The target is the barstar barnase inhibitor from Mucilaginibacter gotjawali.

Target sequence: MEMNRIRFEETPRLYNPSLAFVAHLSGVTNKETLLSTLCKELKFPNYFGFNWDALYDLLRDFDWIKERRIVLVHDTLPILDYENLYTYVEILYDSVYDWKDDENHYLEVVFPKDCESIVKEILDNKINPAL

Starting antibody Fv, with the heavy and light chains each numbered sequentially: VH: EVQLVESGGGLVQPGGSLRLSCAASGFTISKYRMHWVRQAPGKGLEWVASISLDLDTIYYADSVKGRFTISADTSKNTAYLQMNSLRAEDTAVYYCARFILKVAGAGITYSAYWGQGTLVTVSS VL: DIQMTQSPSSLSASVGDRVTITCRASQSISNKLAWYQQKPGKAPKLLIYSADTLESGVPSRFSGSRSGTDFTLTISSLQPEDFATYYCQQEPFGKTPTTFGQGTKVEIK

A model of the two together, with the target as the first chain:
Amino acid sequence: MEMNRIRFEETPRLYNPSLAFVAHLSGVTNKETLLSTLCKELKFPNYFGFNWDALYDLLRDFDWIKERRIVLVHDTLPILDYENLYTYVEILYDSVYDWKDDENHYLEVVFPKDCESIVKEILDNKINPAL
Amino acid sequence: EVQLVESGGGLVQPGGSLRLSCAASGFTISKYRMHWVRQAPGKGLEWVASISLDLDTIYYADSVKGRFTISADTSKNTAYLQMNSLRAEDTAVYYCARFILKVAGAGITYSAYWGQGTLVTVSS
Amino acid sequence: DIQMTQSPSSLSASVGDRVTITCRASQSISNKLAWYQQKPGKAPKLLIYSADTLESGVPSRFSGSRSGTDFTLTISSLQPEDFATYYCQQEPFGKTPTTFGQGTKVEIK
Repeated sequence: MEMNRIRFEETPRLYNPSLAFVAHLSGVTNKETLLSTLCKELKFPNYFGFNWDALYDLLRDFDWIKERRIVLVHDTLPILDYENLYTYVEILYDSVYDWKDDENHYLEVVFPKDCESIVKEILDNKINPAL
Repeated sequence: EVQLVESGGGLVQPGGSLRLSCAASGFTISKYRMHWVRQAPGKGLEWVASISLDLDTIYYADSVKGRFTISADTSKNTAYLQMNSLRAEDTAVYYCARFILKVAGAGITYSAYWGQGTLVTVSS
Repeated sequence: DIQMTQSPSSLSASVGDRVTITCRASQSISNKLAWYQQKPGKAPKLLIYSADTLESGVPSRFSGSRSGTDFTLTISSLQPEDFATYYCQQEPFGKTPTTFGQGTKVEIK
């Protein structure tokens, strides 16, 4: 149950659960487009700084969103170099699991099923880093 | 397309200083991790330092910590290696490099771009 | 910190020979290993990445394989232009810095 907050779907673009704020990302090919698309789809406030630290902070806030359940769906995995993809997935993982059950929101993240091995490689390396 | 051109090498006495430059073209250095790799005469490749302005991270090999400083100037699209307290064992050809492991869909690609190197000789 | 131990340090072989070079990582690096060829006076040239994926434009006589932390570069039929020094590199991934093996000089008899 706990691991179902990070999901892998065969057809992410069709993942639209009711009673949730659902944001869809597709066609992302660099960090700048990733951050601008997140800003648009998650309706970030105008003080968003367009960097990883700013993303980290806003994914723990969501005070501008009324729905308790917030779902970020990657219709396609962002095309990034490995270090930036690692950073992005790390931020998402930490954000998903930093929300507690008794808080005003919680975050779920969806990735394409065919990217599961790459995303899980990053998650495994984050949790059990090589020495 | 992608080109890396090192400069600033030369002869210097032990204890001296040099600053190496790596002029990049065909990409924006603020978006990628840049590396310095050196090769002593007749020896192997040794990674020296790396910088990512995008990730705000800098790493150094133990052999150069406290003596070398890596930096970059985005307005000139150039990376630098400031080398202080130079020793004879720092004598090497210094390469600037860009190593990218890129993820696209379910696939991973790796690319490596190297400059032609600049010689640093530390000798009395 | 991860060390890459490469062997042999040098070898001599004849044109047409099968040549095998090994590289051992001191810890798991997944498949994040590259192979380079370097000729005198030149920058290294990428041959193989992700342990077994051939770089574009590299002859098919070059191949790579992995068994755990042991990695192998094979030249199936050595050619005169393959005289060079070969290096393995731990590809940067996550927060792990890159490192290189000590090199293997291949000399043609």

All structures and binding effects described here are predicted by computation, and none has been measured.

The first candidate carries light P92→F, in CDR-L3, and shows a large predicted gain over the starting design. The proline makes no lasting contact with the target, whereas the phenylalanine packs against target E83, in a helix. Although glutamate ends in a charge, its methylene groups offer a surface on which a ring can rest. That added packing probably explains the gain, though removing proline also frees the loop's backbone. Heavy I108 loses its contact with target I118, but the balance is favorable, and this candidate becomes the incumbent.

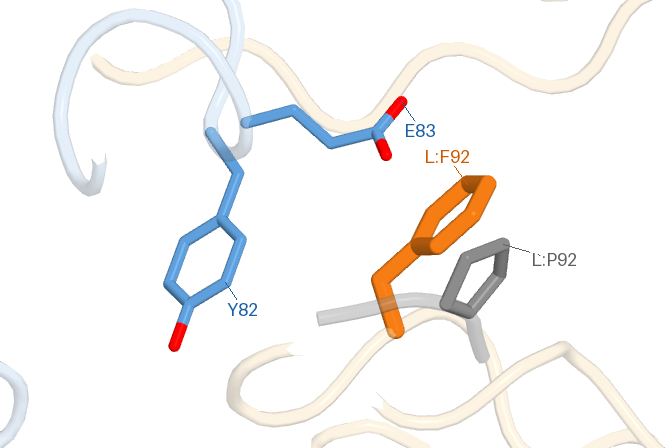
Light P92→F beside target Y82 and E83, with the old side chain in gray, the new one in orange and the target's residues in blue. Here and below, any dashes link polar atoms that lie close in one sampled model; the text goes by what most predictions agree on, which may be fewer bonds.

Heavy V103→Q, in CDR-H3, brings a large predicted loss. In the incumbent, the valine forms a backbone-to-backbone hydrogen bond with target L80 and packs against target Y82 and L85. With glutamine, the model finds no reliable way to seat the antibody, so there are no new contacts to compare. A small branched hydrocarbon suits these nonpolar neighbors, and a longer side chain ending in an amide probably fits them poorly. The valine stays.

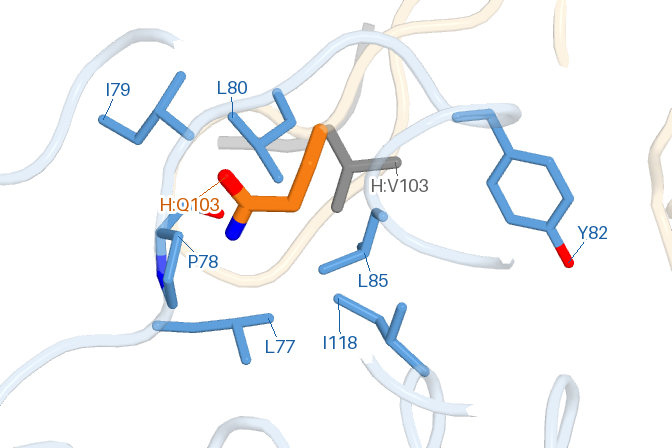
Heavy V103→Q with target residues L77 to L80, Y82, L85 and I118.

With heavy D54→L, in CDR-H2, the prediction is again a large loss. The aspartate packs against target K31, forms a salt bridge with it and hydrogen bonds to target N84, while lying close to the like charge of target D81. Leucine would remove that repulsion, but it can supply neither the salt bridge nor a side-chain hydrogen bond, and its complex cannot be modelled with confidence. The aspartate's polar partners appear to be worth more than its acidic neighbor costs, and it is retained.

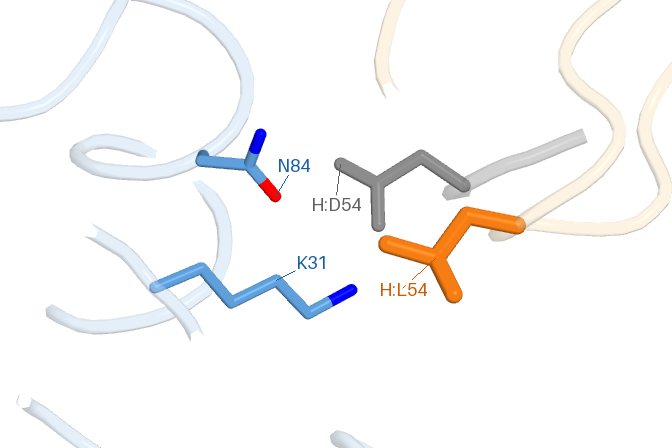
Heavy D54→L, laid onto the incumbent's pose, with target K31 and N84.

The mutation heavy K31→R, in CDR-H1, produces a large predicted loss. The incumbent's lysine only grazes target E32, and the arginine forms a salt bridge with that residue. Taken alone, this would look like an improvement, so the local contacts do not explain the result. The antibody also shifts its position on the target, which may cost more across the interface than the salt bridge returns. The incumbent is unchanged.

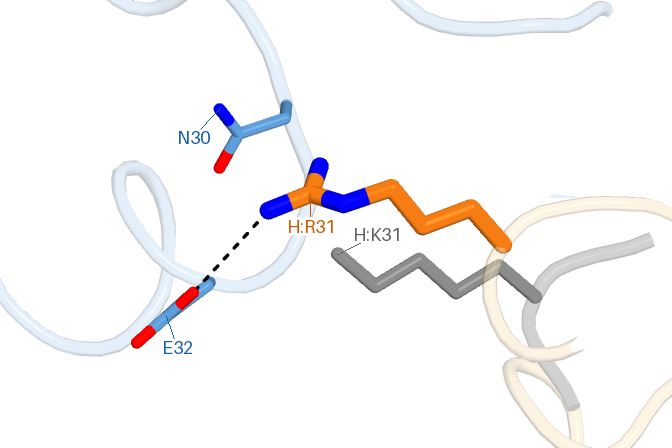
Heavy K31→R near target N30 and E32.

Light S30→Y, in CDR-L1, gives a predicted gain. The serine hydrogen bonds to target E121. The tyrosine gives up that bond but reaches farther along the same helix, packing against target E121 and N125 and hydrogen bonding to D124 and to the backbone of N125. A broad ring tipped with a hydroxyl seems well matched to this polar surface, since it can cover side chains and still find hydrogen-bond partners. The candidate becomes the incumbent, carrying light F92 and Y30.

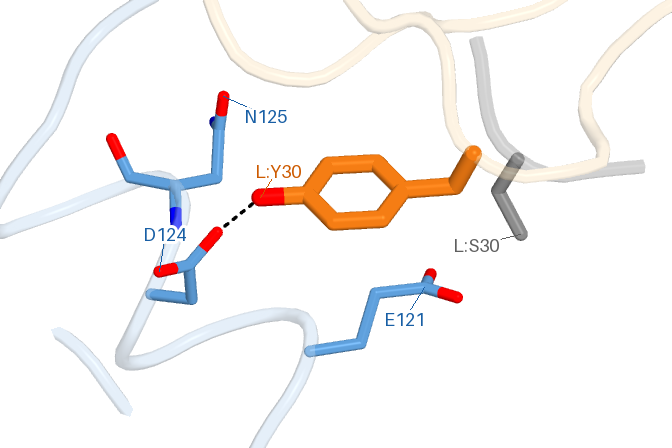
Light S30→Y with target E121, D124 and N125.

A predicted loss follows from light T96→S, in CDR-L3. The threonine lightly brushes A130 and L131 at the target's C-terminus, and the serine, which lacks its methyl group, keeps no stable contact. Such faint interactions are a thin explanation. Threonine's branched side chain may also help to shape the loop, and it is kept.

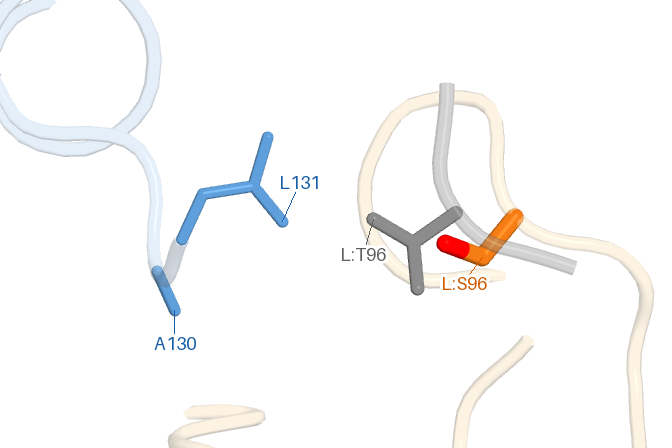
Light T96→S near target A130 and L131.

Heavy A104→S, in CDR-H3, registers a predicted loss. Both alanine and serine pack against I79 in a target loop, so the contact persists and only its chemistry changes. Isoleucine's side chain offers a hydroxyl nothing to bond with, and moving that polar group out of water without a partner is a plausible cost. Alanine remains in the incumbent.

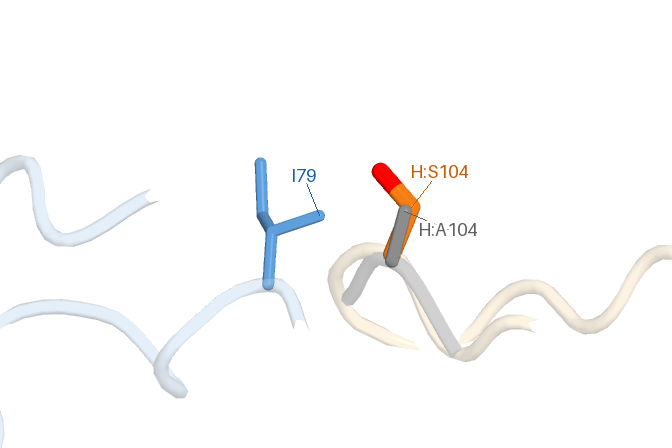
Heavy A104→S beside target I79.

For heavy R33→N, in CDR-H1, the predicted loss is large. The arginine both packs against target E83 and forms a salt bridge with it, while the shorter, neutral asparagine manages only a hydrogen bond. Heavy K102 picks up packing against target D81, but this does not compensate. Target E83 appears to favor a partner with both length and positive charge, and the arginine is retained.

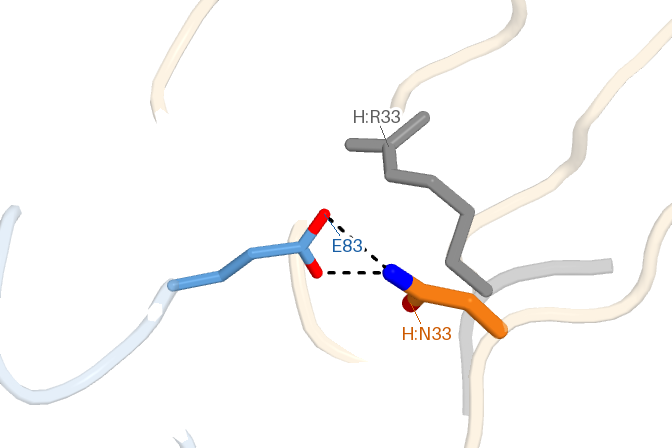
Heavy R33→N beside target E83.

The candidate with heavy K102→I, in CDR-H3, earns a predicted gain. In the incumbent, the lysine skims target I79, L80, D81 and Y82, forming no salt bridge despite the nearby aspartate. The isoleucine packs against target D81, and heavy I100 now does so too. A compact, branched side chain probably settles against this stretch better than a flexible charged one, and it may help to position the neighboring residues. Heavy I102 joins light F92 and Y30 in the new incumbent.

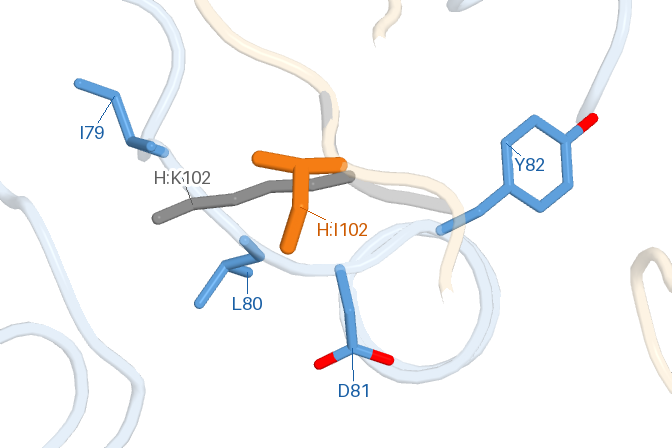
Heavy K102→I with target I79, L80, D81 and Y82.

Heavy L101→F, also in CDR-H3, leads to a predicted loss. Like the leucine, the phenylalanine packs against target Y82 and forms a backbone-to-backbone hydrogen bond with it. The difference lies elsewhere: heavy I108, which is back against target I118 in the incumbent, loses that contact. The larger ring may disturb the way the loop sits without adding any new partner of its own. Leucine stays.

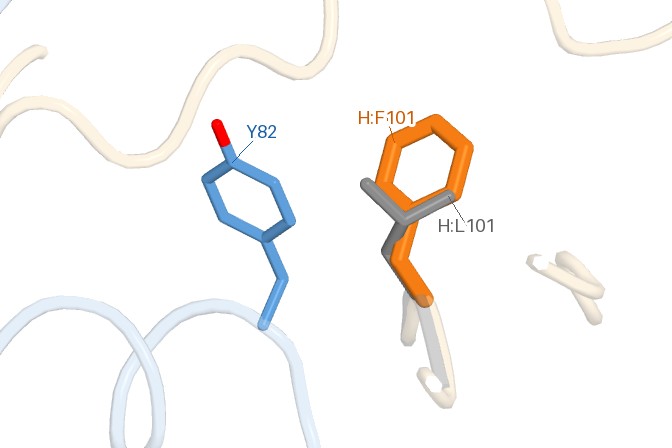
Heavy L101→F beside target Y82.

Heavy I102→E results in a predicted loss. The isoleucine's packing against target D81 gives way to glancing contact with target I79 through Y82, much as with the original lysine, and heavy I100 also comes away from D81. Light Y30 adds packing against target D124, but that is not enough. Glutamate may be repelled by D81, yet lysine also does worse than isoleucine here, so the likelier shared explanation is that nonpolar packing serves this position better than either charge. The incumbent keeps I102.

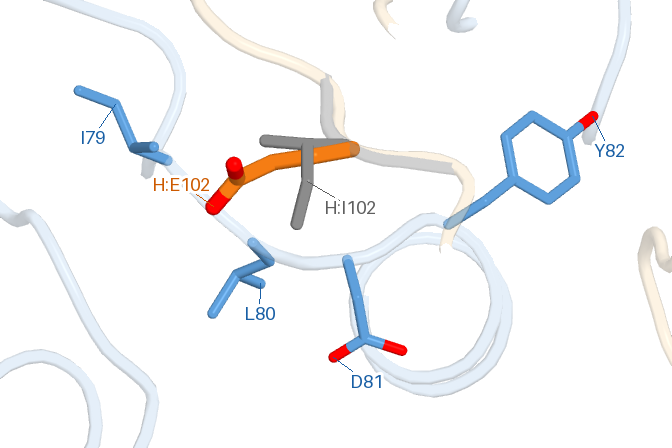
Heavy I102→E with target I79, L80, D81 and Y82.

The outcome of heavy D54→E is a predicted loss. The glutamate keeps the hydrogen bond from its backbone to target K31 and the hydrogen bond to target N84, and it remains close to the negative charge of target D81. However, it packs against target K31 without forming the aspartate's salt bridge. Farther away, light Y30 loses its packing and its hydrogen bond with target N125. Together with the leucine result, this suggests that the position needs a negative charge held at the right distance, and the aspartate is kept.

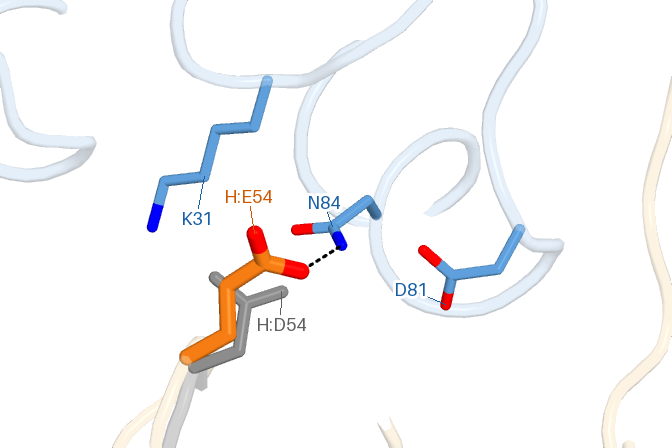
Heavy D54→E with target K31, D81 and N84.

Light Y30→W comes out as a predicted loss. The tryptophan packs against target E121, D124 and N125, but the tyrosine's hydrogen bonds to D124 and to the backbone of N125 disappear. The indole has a hydrogen-bond donor of its own, though in a different place from the tyrosine hydroxyl. Broader packing apparently cannot replace those polar contacts, so tyrosine remains.

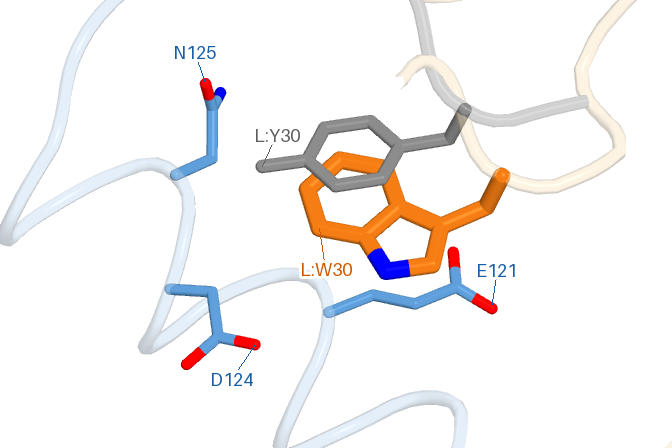
Light Y30→W with target E121, D124 and N125.

With heavy A106→L, in CDR-H3, the model predicts a loss. The alanine makes only marginal contact with target D114 and C115, and the leucine, despite its size, holds no steady contact at all. Meanwhile heavy I108 leaves target I118, and light Y30 loses both its packing and its hydrogen bond with target N125. The added bulk may unsettle the fit along this side of the target. The incumbent stands.

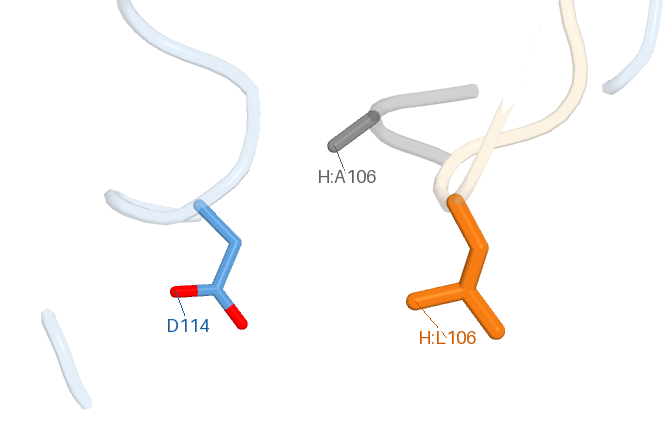
Heavy A106→L near target D114.

A large predicted loss accompanies heavy L101→Q. The leucine pairs its backbone with that of target Y82 and packs against the same residue, whereas the glutamine candidate yields no dependable binding arrangement. Glutamine could in principle make the same backbone bond, which points to the side chain as the cause. With phenylalanine also falling short, though by less, the position seems to call for nonpolar character first and leucine's size and shape second. Leucine is retained.

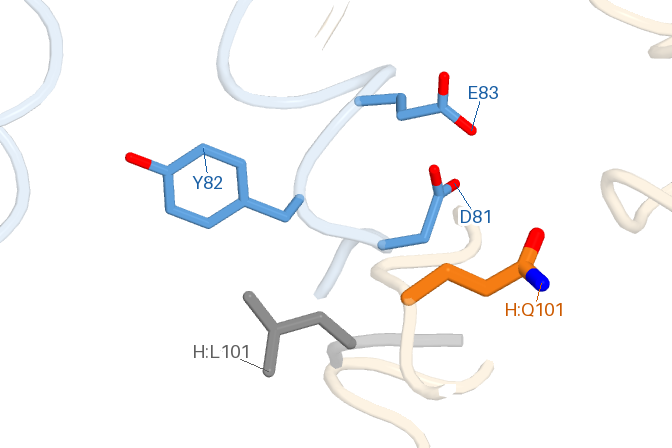
Heavy L101→Q, laid onto the incumbent's pose, with target D81, Y82 and E83.

Light K32→V, in CDR-L1, carries a predicted loss. The lysine packs against target Y82 and forms a salt bridge with target E121, making use of both its hydrocarbon chain and its charged tip. The short, neutral valine has no consistent contact with the target. Light Y30 also loses its hydrogen bonds to target D124 and N125, and heavy I100 its packing against target D81. The lysine therefore probably steadies other contacts besides making its own, and it stays.

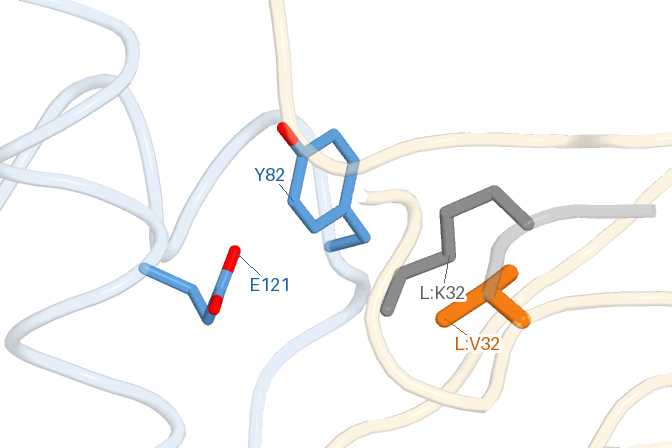
Light K32→V with target Y82 and E121.

Light Y30→F yields a predicted loss. The phenylalanine still packs against target E121, but it lacks the tyrosine's hydrogen bonds to target D124 and the backbone of N125, as well as its packing against N125. Because the side chains differ only by a hydroxyl, this comparison isolates that group's contribution. Read alongside serine and tryptophan, it suggests that the ring and the hydroxyl work together, with the ring carrying the hydroxyl out to its partners. The incumbent keeps Y30.

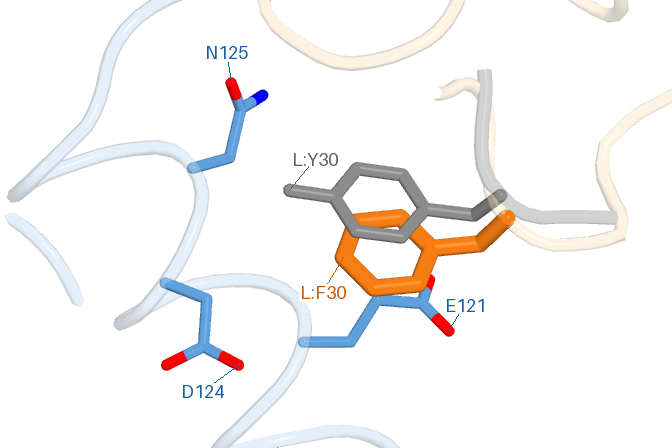
Light Y30→F with target E121, D124 and N125.

The best design overall combines light P92→F, light S30→Y and heavy K102→I. It shows a large predicted gain over the starting antibody, and its interface is modelled with confidence.

Final sequence: VH: EVQLVESGGGLVQPGGSLRLSCAASGFTISKYRMHWVRQAPGKGLEWVASISLDLDTIYYADSVKGRFTISADTSKNTAYLQMNSLRAEDTAVYYCARFILIVAGAGITYSAYWGQGTLVTVSS VL: DIQMTQSPSSLSASVGDRVTITCRASQSIYNKLAWYQQKPGKAPKLLIYSADTLESGVPSRFSGSRSGTDFTLTISSLQPEDFATYYCQQEFFGKTPTTFGQGTKVEIK

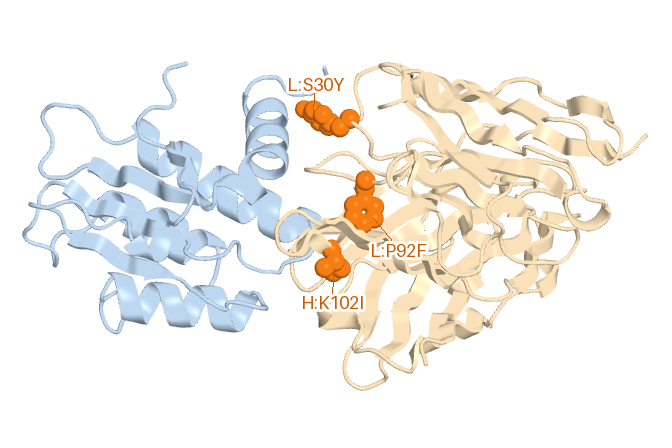
The whole final complex, with the target in pale blue, the antibody in pale orange and the side chains that differ from the start as orange spheres.

Against this target, the predictions favor a nonpolar CDR-H3 laid along the stretch from I79 to L85. Heavy L101 and V103 pair their backbones with target Y82 and L80, and their side chains need to be hydrophobic and, at least at heavy 101, of moderate size. Heavy A104 suits target I79, and heavy I102 packs against target D81 alongside heavy I100. Light F92 adds an aromatic surface against target E83.

Around this core, the predictions favor polar groups with the right reach: arginine at heavy 33 for target E83, aspartate at heavy 54 for target K31 and N84, lysine at light 32 for target Y82 and E121, and tyrosine at light 30 for target E121, D124 and N125. Salt bridges from heavy K31 to target E32 and from light K95 to target E90 are also present in the final model.

The predictions disfavor polar or charged side chains at heavy 101 through 104, extra bulk at heavy 101 or 106, and rings at light 30 that lack tyrosine's hydroxyl. They also warn against assuming that a similar residue will do, since arginine at heavy 31, glutamate at heavy 54 and serine at light 96 each bring a predicted loss. A new contact is most promising when it leaves the antibody's position, and the interactions that depend on it, intact.